Biochemist: The target is a NUDIX hydrolase from Actinomycetes, and the binder is a nanobody.

Target sequence: MGVGLIVVDAEGRVLLGRRIKAGEDPSWCLPGGHVEAGETIEQAAAREAEEEAGIDGTKPEVFAIGVQTTGSGVTAGAVATWPGTPPEVREPDVLESWGWYDPAALPEPLYPPSAMSLATWRGLPPPAGWRVYPVAAS

Starting nanobody: ELQLVESGGGLVQAGGSLTVSCAASGFSIFLFMMGWSRQAPGKERELVAYINPGGIINYEDTVKGRFTISRDNAKNTLYLQMNSLKPEDTAMYYCARLRPGDEGYEYWGQGTQVTVSG

Backbone model:
């Protein structure tokens, strides 16, 4: 199970990285990764933002679970306010840059789990090939 | 703790204008779909306007062109500016945080009364 974290700055822009992983066409993606044994989805989102971009102190809220209809992929979407730490490229072989983007003018193509999370967060229909289950705040 | 506190309601003559406000605490309104609902005596609660995090706005048909939803991130405050008010706009107005991909209410305030006379 994976998680993507939508990090939002004071101007409402979102953080995306230029994904360049070997064996894949380039795309833009959210900070994120696998949920590890013994951690919550929120903890995994915060940990991945720190590991990949050096952003410490996020307080993620999970808002949806996306399931790929033609595969076995399961990804949570989470959102947090940017705590102010400038993003750093910590994994240059996978993510070559970080940038801030207006949600109404996102770069293309988006990495599919990131596209699902961003569409759901914006209240848009899920992309083709995804079934999305909303998560209510407790 | 999450709180939504509505204010700015009152008595206004038909054709008049009024702005209601919603101060949010415990979360950043810019991260979520936010909206205004209303409930008149003896009627079901209805969603009249909402704004998503990317800035897409929707209005219920009977308020289009008269009501404007907006937000101020610095003040963490949601607004509803109501113009050309009619007696049928009389209701308790509620600020709400909405569920993504669903029109359901996740959290809402205690409301502020708007009364349109004449």
């Amino acid at each position: 199970m994976g998680v993507g974290l939508i990090v939002v700055d004071a101007e409402g822009r979102v953080l995306l990285g230029r994904r360049i992983k070997a064996g894949e066409d380039p795309s833009w993606c959210l900070p994120g990764g696998h949920v590890e044994a013994g951690e919550t989805i929120e903890q995994a989102a915060a940990r991945e933002a720190e590991e990949e971009a050096g952003i410490d102190g996020t307080k993620p809220e999970v808002f949806a679970i996306g399931v790929q209809t033609t595969g076995s992929g399961v990804t949570a979407g989470a959102v947090a306010t940017w705590p102010g730490t400038p993003p750093e490229v910590r994994e240059p072989d996978v993510l070559e840059s970080w940038g801030w983007y207006d949600p109404a003018a996102l770069p293309e193509p988006l990495y599919p789990p990131s596209a699902m999370s961003l569409a759901t967060w914006r209240g848009l229909p899920p992309p083709a090939g995804w079934r999305v289950y909303p998560v209510a705040a407790s | 703790e999450l709180q939504l506190v509505e204010s700015g309601g009152g008595l206004v003559q038909a054709g008049g204008s009024l702005t209601v406000s919603c101060a949010a605490s415990g979360f950043s309104i810019f991260l979520f779909m936010m909206g205004w609902s209303r409930q008149a005596p003896g009627k079901e609660r209805e969603l009249v306007a909402y704004i998503n995090p990317g800035g897409i706005i929707n209005y219920e048909d009977t308020v289009k062109g008269r009501f404007t939803i907006s937000r101020d991130n610095a003040k963490n405050t949601l607004y509803l500016q109501m113009n050309s008010l009619k007696p049928e706009d009389t209701a308790m107005y509620y600020c709400a945080r909405l569920r993504p991909g669903d029109e359901g209410y996740e959290y809402w305030g205690q409301g502020t009364q708007v009364t349109v006379s004449g």

Where is the site?

Structural biologist: Every structure and binding outcome here is computed, not measured. The site spans strands carrying the target's Val8, Glu61, Phe63 and Val79, a helix around Trp121, and the C-terminal stretch. Numbering runs sequentially along each chain, without an antibody scheme.

Biochemist: What is your verdict on G101V in the nanobody: a help, a hindrance, or neither?

Structural biologist: A large help to predicted binding, and it becomes the current lead. Gly101 in CDR3 has no steady contact, whereas valine rests against the target's Val132 and Pro134, probably covering nonpolar surface that glycine leaves bare. The neighbouring binder residue Asp102 also gains contact with that proline.

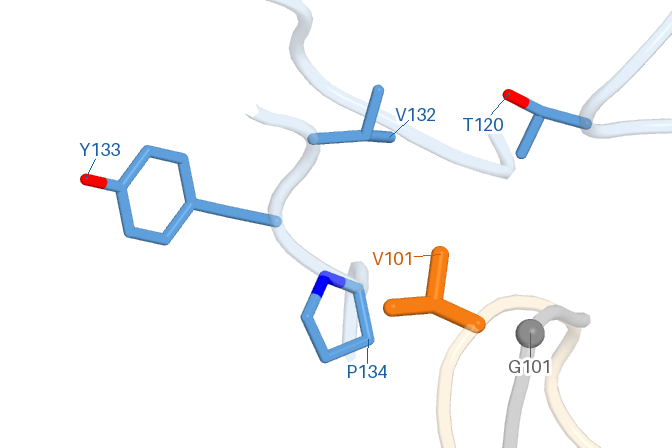
G101V is shown with the old residue gray, the new one orange, and target Thr120, Val132, Tyr133 and Pro134 blue. The close-ups each come from a single predicted structure, whose polar contacts are dashed; the text goes by what most predictions agree on, which may be fewer bonds.

Biochemist: I only have budget for variants that improve binding. Does F30L/D102W qualify?

Structural biologist: It doesn't; predicted binding drops sharply. Leu30 in CDR1 keeps phenylalanine's contact with target Val8 and adds Gly12. Trp102 loses aspartate's contact with target Pro134 and finds no steady partner. The bulky ring may fit poorly, but neither substitution is tested alone.

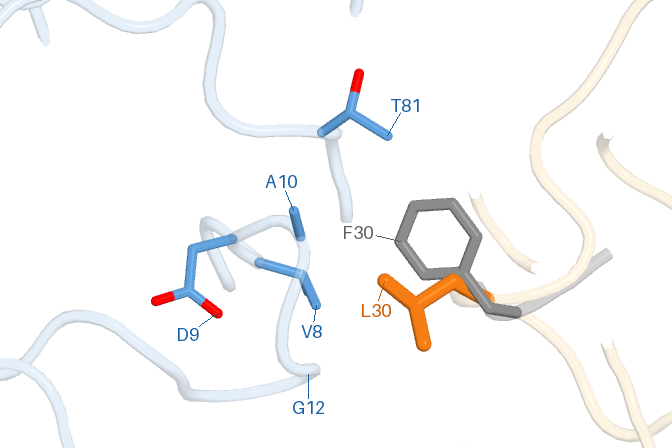
F30L is shown with target Val8, Gly12 and Thr81.

Biochemist: F30V: keep or toss, binding-wise?

Structural biologist: Either. Predicted binding is about the same, so the current lead stays. Valine meets target Val8 as phenylalanine does, suggesting that this contact needs no aromatic ring.

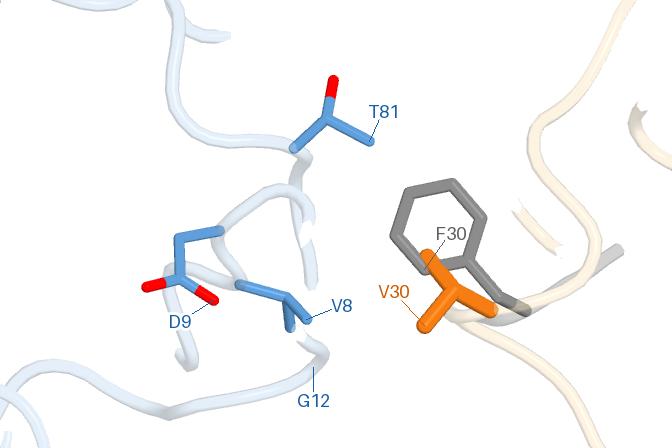
F30V is shown with target Val8, Asp9, Gly12 and Thr81.

Biochemist: Might F27H/E106I be expected to bind more poorly?

Structural biologist: Yes, poorer binding is expected. In CDR1, His27 hydrogen-bonds to target Glu61, where Phe27 has no steady contact. In CDR3, Ile106 keeps glutamate's contact with target Ala137. However, the binder's Phe32 and Tyr107 part from target Val79 and Ala137, respectively. Those losses may outweigh the new bond, and either substitution could be responsible.

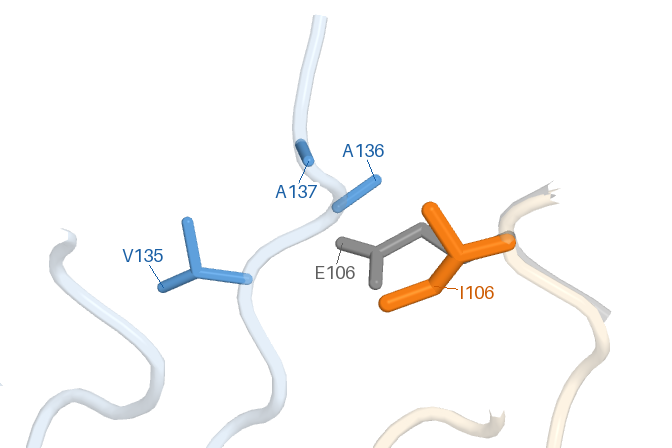
E106I is shown with target Val135, Ala136 and Ala137.

Biochemist: Is F30V/E103L a help, a hindrance, or neither?

Structural biologist: A help, by prediction, and both substitutions enter the current lead. Position 30 still touches target Val8. Since F30V alone changes little, E103L in CDR3 is the likely contributor, yet neither glutamate nor leucine there steadily touches the target. The effect may be indirect: binder Arg99 gains contact with target Pro134, although binder Pro100 leaves target Thr120.

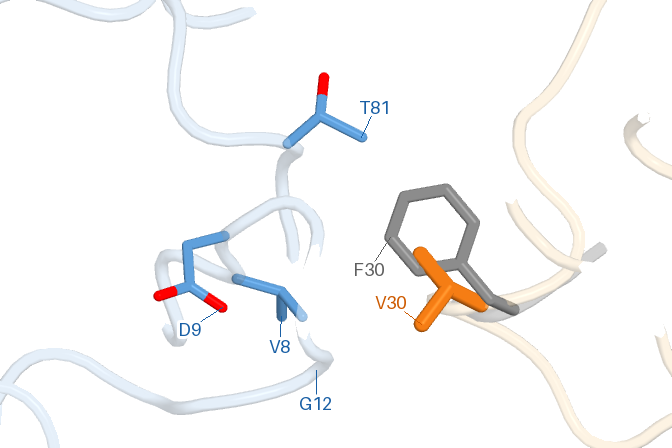
F30V is shown beside target Val8, Asp9, Gly12 and Thr81.

Biochemist: Does F32R earn a place in my budget?

Structural biologist: It doesn't; computed binding falls a long way. Phe32 in CDR1 lies against target Glu61 and Val79. Arginine forms a salt bridge with that glutamate, but the binder's Arg97 loses its own bridge to it, and contacts with target Val79 and Phe63 disappear. The new charge seems to displace an existing partner while sacrificing nonpolar packing.

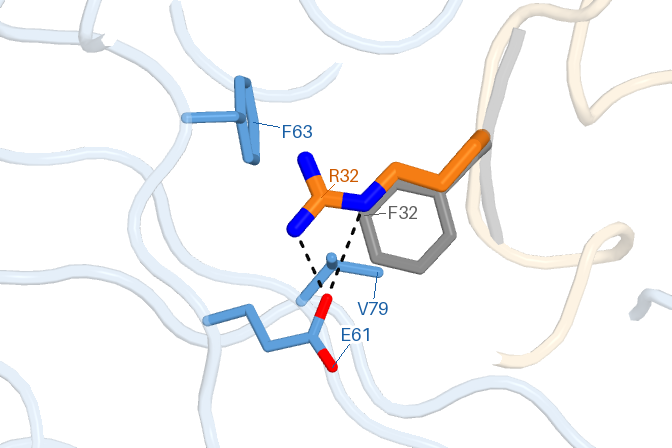
F32R is shown with target Glu61, Phe63 and Val79.

Biochemist: Keep or toss R97S/Y107F?

Structural biologist: Toss; modelled binding is far worse. Both sit in CDR3. Phe107 retains tyrosine's contact with target Ala137, but the short, neutral Ser97 cannot replace arginine's salt bridge to target Glu61. That loss is the likelier cause, though this pair doesn't isolate it.

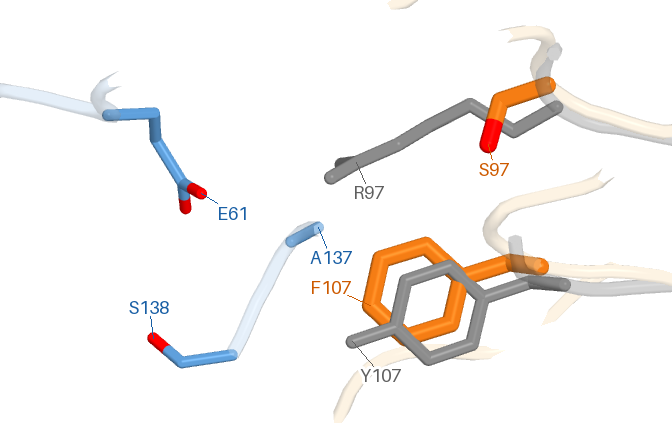
R97S/Y107F is shown with target Glu61, Ala137 and Ser138.

Biochemist: Might S28N/L31A bind more poorly?

Structural biologist: No; it is predicted to bind better and becomes the current lead. In CDR1, Ser28 only grazes target Thr81, while the longer asparagine rests against it and forms a hydrogen bond. Ala31 gives up leucine's contacts with target Val79, Ala80 and Thr81, but keeps Val8 and the backbone hydrogen bond to Trp121. A smaller residue may make room for the asparagine, but the credit belongs to the pair.

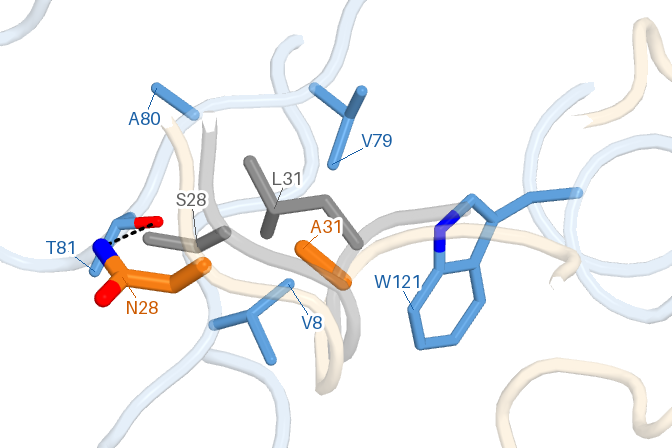
S28N/L31A is shown with target Val8, Val79, Thr81 and Trp121.

Biochemist: Could you give me your verdict on M33Q/R97H?

Structural biologist: A severe hindrance, in the prediction. In the current lead, Met33 in CDR1 brushes target Gly123, and Arg97 pairs with target Glu61. The variant cannot be placed reliably on the target, so its contacts are unknown. Histidine, shorter and mostly uncharged, is plausibly a poor stand-in for arginine, but Gln33 may contribute.

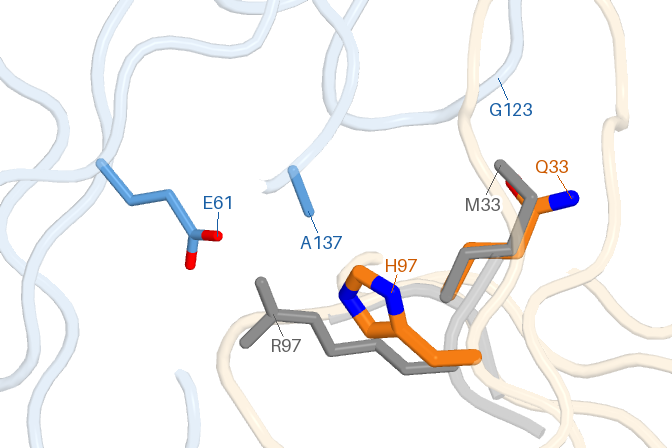
M33Q/R97H is shown with target Glu61, Gly123 and Ala137.

Biochemist: Does P53I/P100V qualify as an improvement?

Structural biologist: It doesn't; expected binding goes down steeply. Ile53 in CDR2 touches target Trp121, as proline does. Val100 in CDR3 keeps target Thr120 but trades Phe63 for Trp121, and binder Arg99 leaves target Pro134 and Val135. Proline restricts the backbone, so either replacement might disturb a loop's shape.

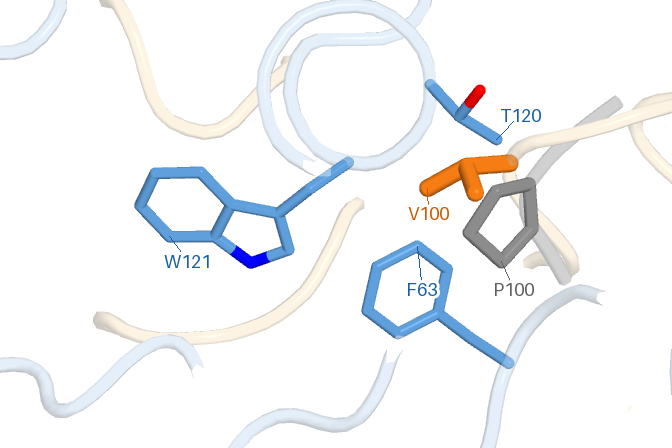
P100V is shown with target Phe63, Thr120 and Trp121.

Biochemist: V30I/P53G: keep or toss?

Structural biologist: Either. Computed binding hardly moves, and the current lead stands. Val30 now only skims the target's Val8 to Gly12 stretch, and the larger isoleucine settles against it. Gly53, meanwhile, loses most of proline's contact with target Trp121. A gain and a loss may cancel, or both may matter little.

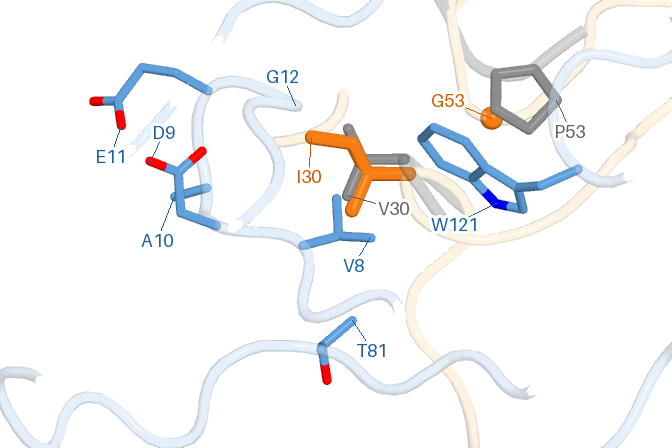
V30I/P53G is shown with target Val8 through Gly12 and Trp121.

Biochemist: Would you expect V30N/P53W to bind more poorly?

Structural biologist: Yes, far poorer binding is expected, and no dependable arrangement of the complex emerges. Asparagine makes position 30 polar near target Val8, and tryptophan may be too large where proline meets target Trp121. Without new contacts to inspect, both explanations are conjecture.

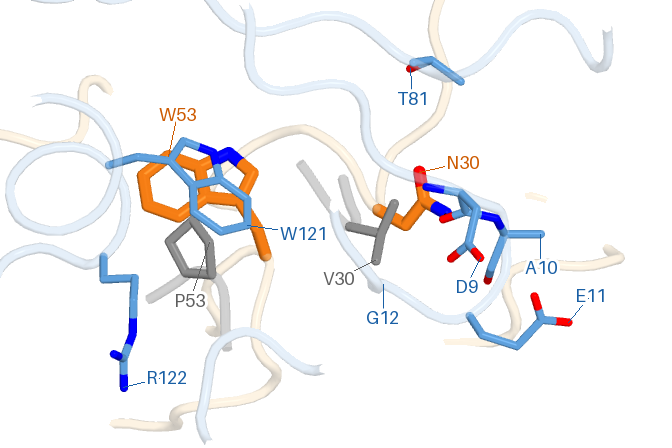
V30N/P53W is shown with target Asp9 through Gly12, Trp121 and Arg122.

Biochemist: Does R97N help, hinder, or do neither?

Structural biologist: It greatly hinders predicted binding. The salt bridge to target Glu61 disappears, and asparagine makes no lasting contact. This single substitution isolates position 97 and, consistent with the serine and histidine variants, suggests a need for arginine's reach and positive charge.

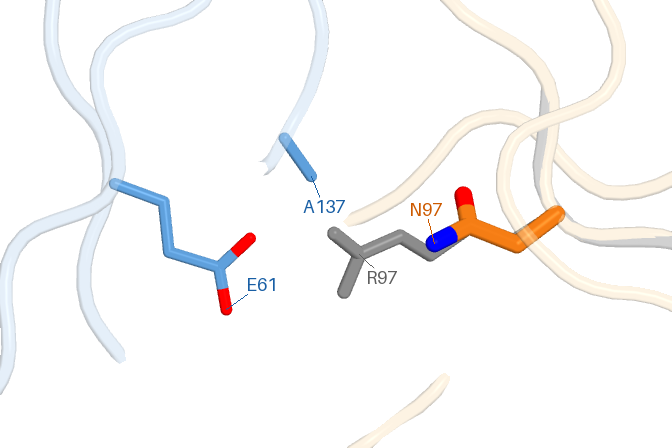
R97N is shown with target Glu61 and Ala137.

Biochemist: Is N52R worth my budget?

Structural biologist: No; predicted binding is essentially flat, so the current lead keeps Asn52. Both side chains at this CDR2 position lie against target Arg122, and the hydrogen bond shifts from that residue's backbone to Gly123's. It looks like an even exchange.

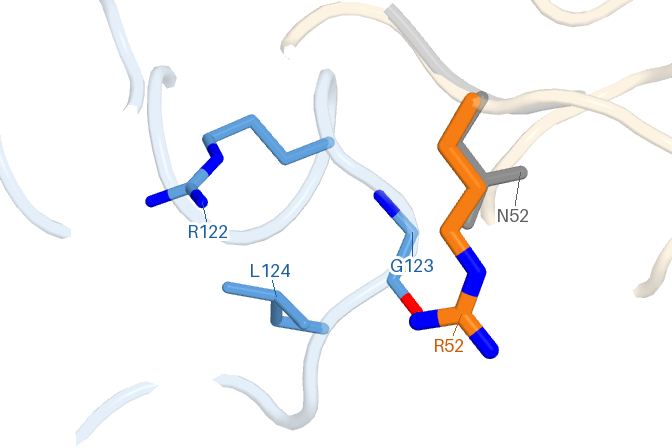
N52R is shown with target Arg122, Gly123 and Leu124.

Biochemist: Should I keep or toss G54L?

Structural biologist: Toss; modelled binding worsens greatly. Gly54 in CDR2 scarcely reaches target Pro103, whereas leucine contacts Pro103, Ala104 and Arg122. However, binder Asn52 loses its packing against target Arg122, and binder Arg99 leaves target Pro134 and Val135. The added bulk may shift the nanobody, or the loop may need glycine's backbone freedom.

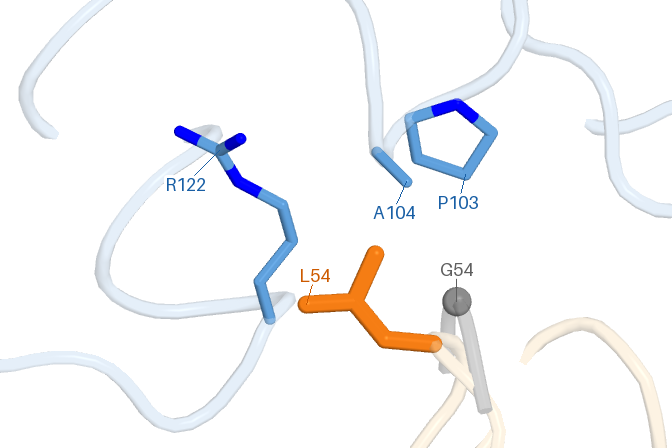
G54L is shown with target Pro103, Ala104 and Arg122.

Biochemist: Might N52Q/R99K weaken binding?

Structural biologist: Yes, weaker binding is expected. Gln52 still touches target Arg122 but loses the hydrogen bond to its backbone. In CDR3, Lys99 exchanges arginine's packing along target Pro134, Val135 and Ala136 for a hydrogen bond to Val135's backbone. Binder Glu106 and Tyr107 also leave target Ala137. Either substitution could account for the decline.

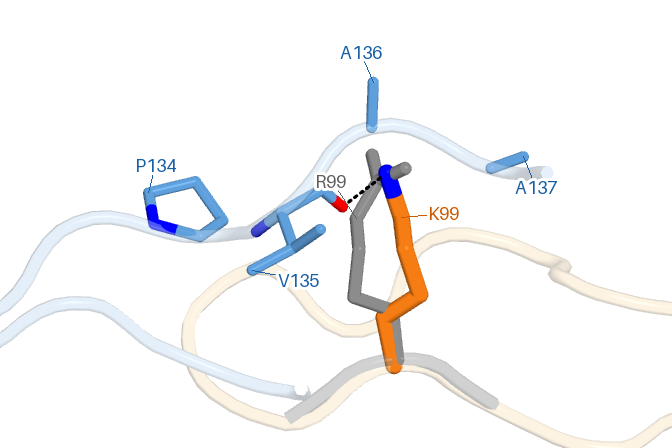
R99K is shown with target Pro134 through Ala137.

Biochemist: What is your verdict on A31Q/R99I?

Structural biologist: A large predicted hindrance. Gln31 keeps alanine's contacts and adds packing and a hydrogen bond with target Thr81, but binder Asn28 and Phe32 lose their packing against target Thr81 and Glu61, respectively. Of arginine's partners, Ile99 retains only target Ala136. Crowding in CDR1 and shorter reach in CDR3 may both contribute.

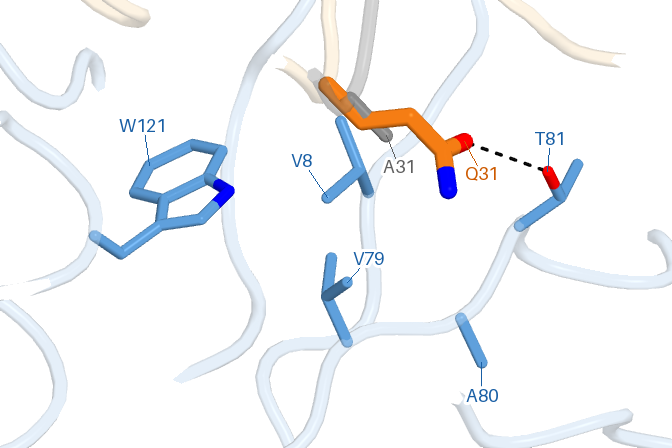
A31Q is shown with target Val8, Val79, Thr81 and Trp121.

Biochemist: Which design ranks best overall?

Structural biologist: The one carrying S28N/F30V/L31A/G101V/E103L. It is predicted to bind far better than the start, with a confidently modelled interface.

Its sequence: ELQLVESGGGLVQAGGSLTVSCAASGFNIVAFMMGWSRQAPGKERELVAYINPGGIINYEDTVKGRFTISRDNAKNTLYLQMNSLKPEDTAMYYCARLRPVDLGYEYWGQGTQVTVSG

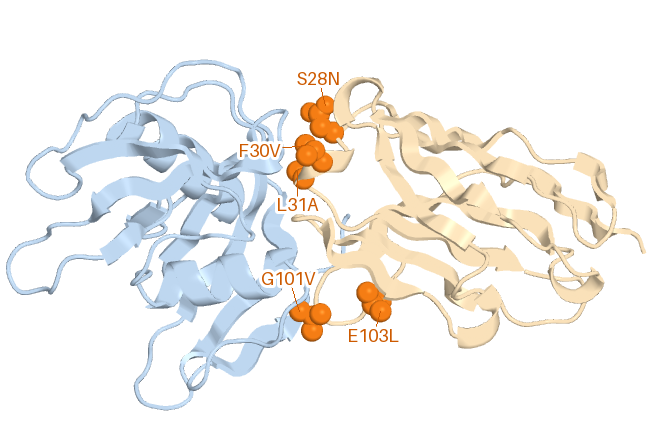
The final complex is shown with the target pale blue, the binder pale orange, and side chains that differ from the start as orange spheres.

Biochemist: So what does this target want from a binder?

Structural biologist: In CDR3, the predictions favor Arg97 paired with target Glu61 and a compact nonpolar residue, Val101, against target Pro134. Less directly, they support Leu103, Arg99 along the target's C-terminal stretch, and Pro100 against target Phe63.

In CDR1, they favor aromatic Phe32 beside target Val79, and a hydrogen-bonding Asn28 at target Thr81 together with a small Ala31. Position 30 accepts several nonpolar side chains. In CDR2, they favor keeping Gly54, with asparagine or arginine at 52 bonding to the target's backbone.

They argue against removing the binder's charge at 97, adding a competing one at 32, or putting bulk at 54. Large side chains at 53 and 102 are also suspect, though that evidence comes only from paired substitutions.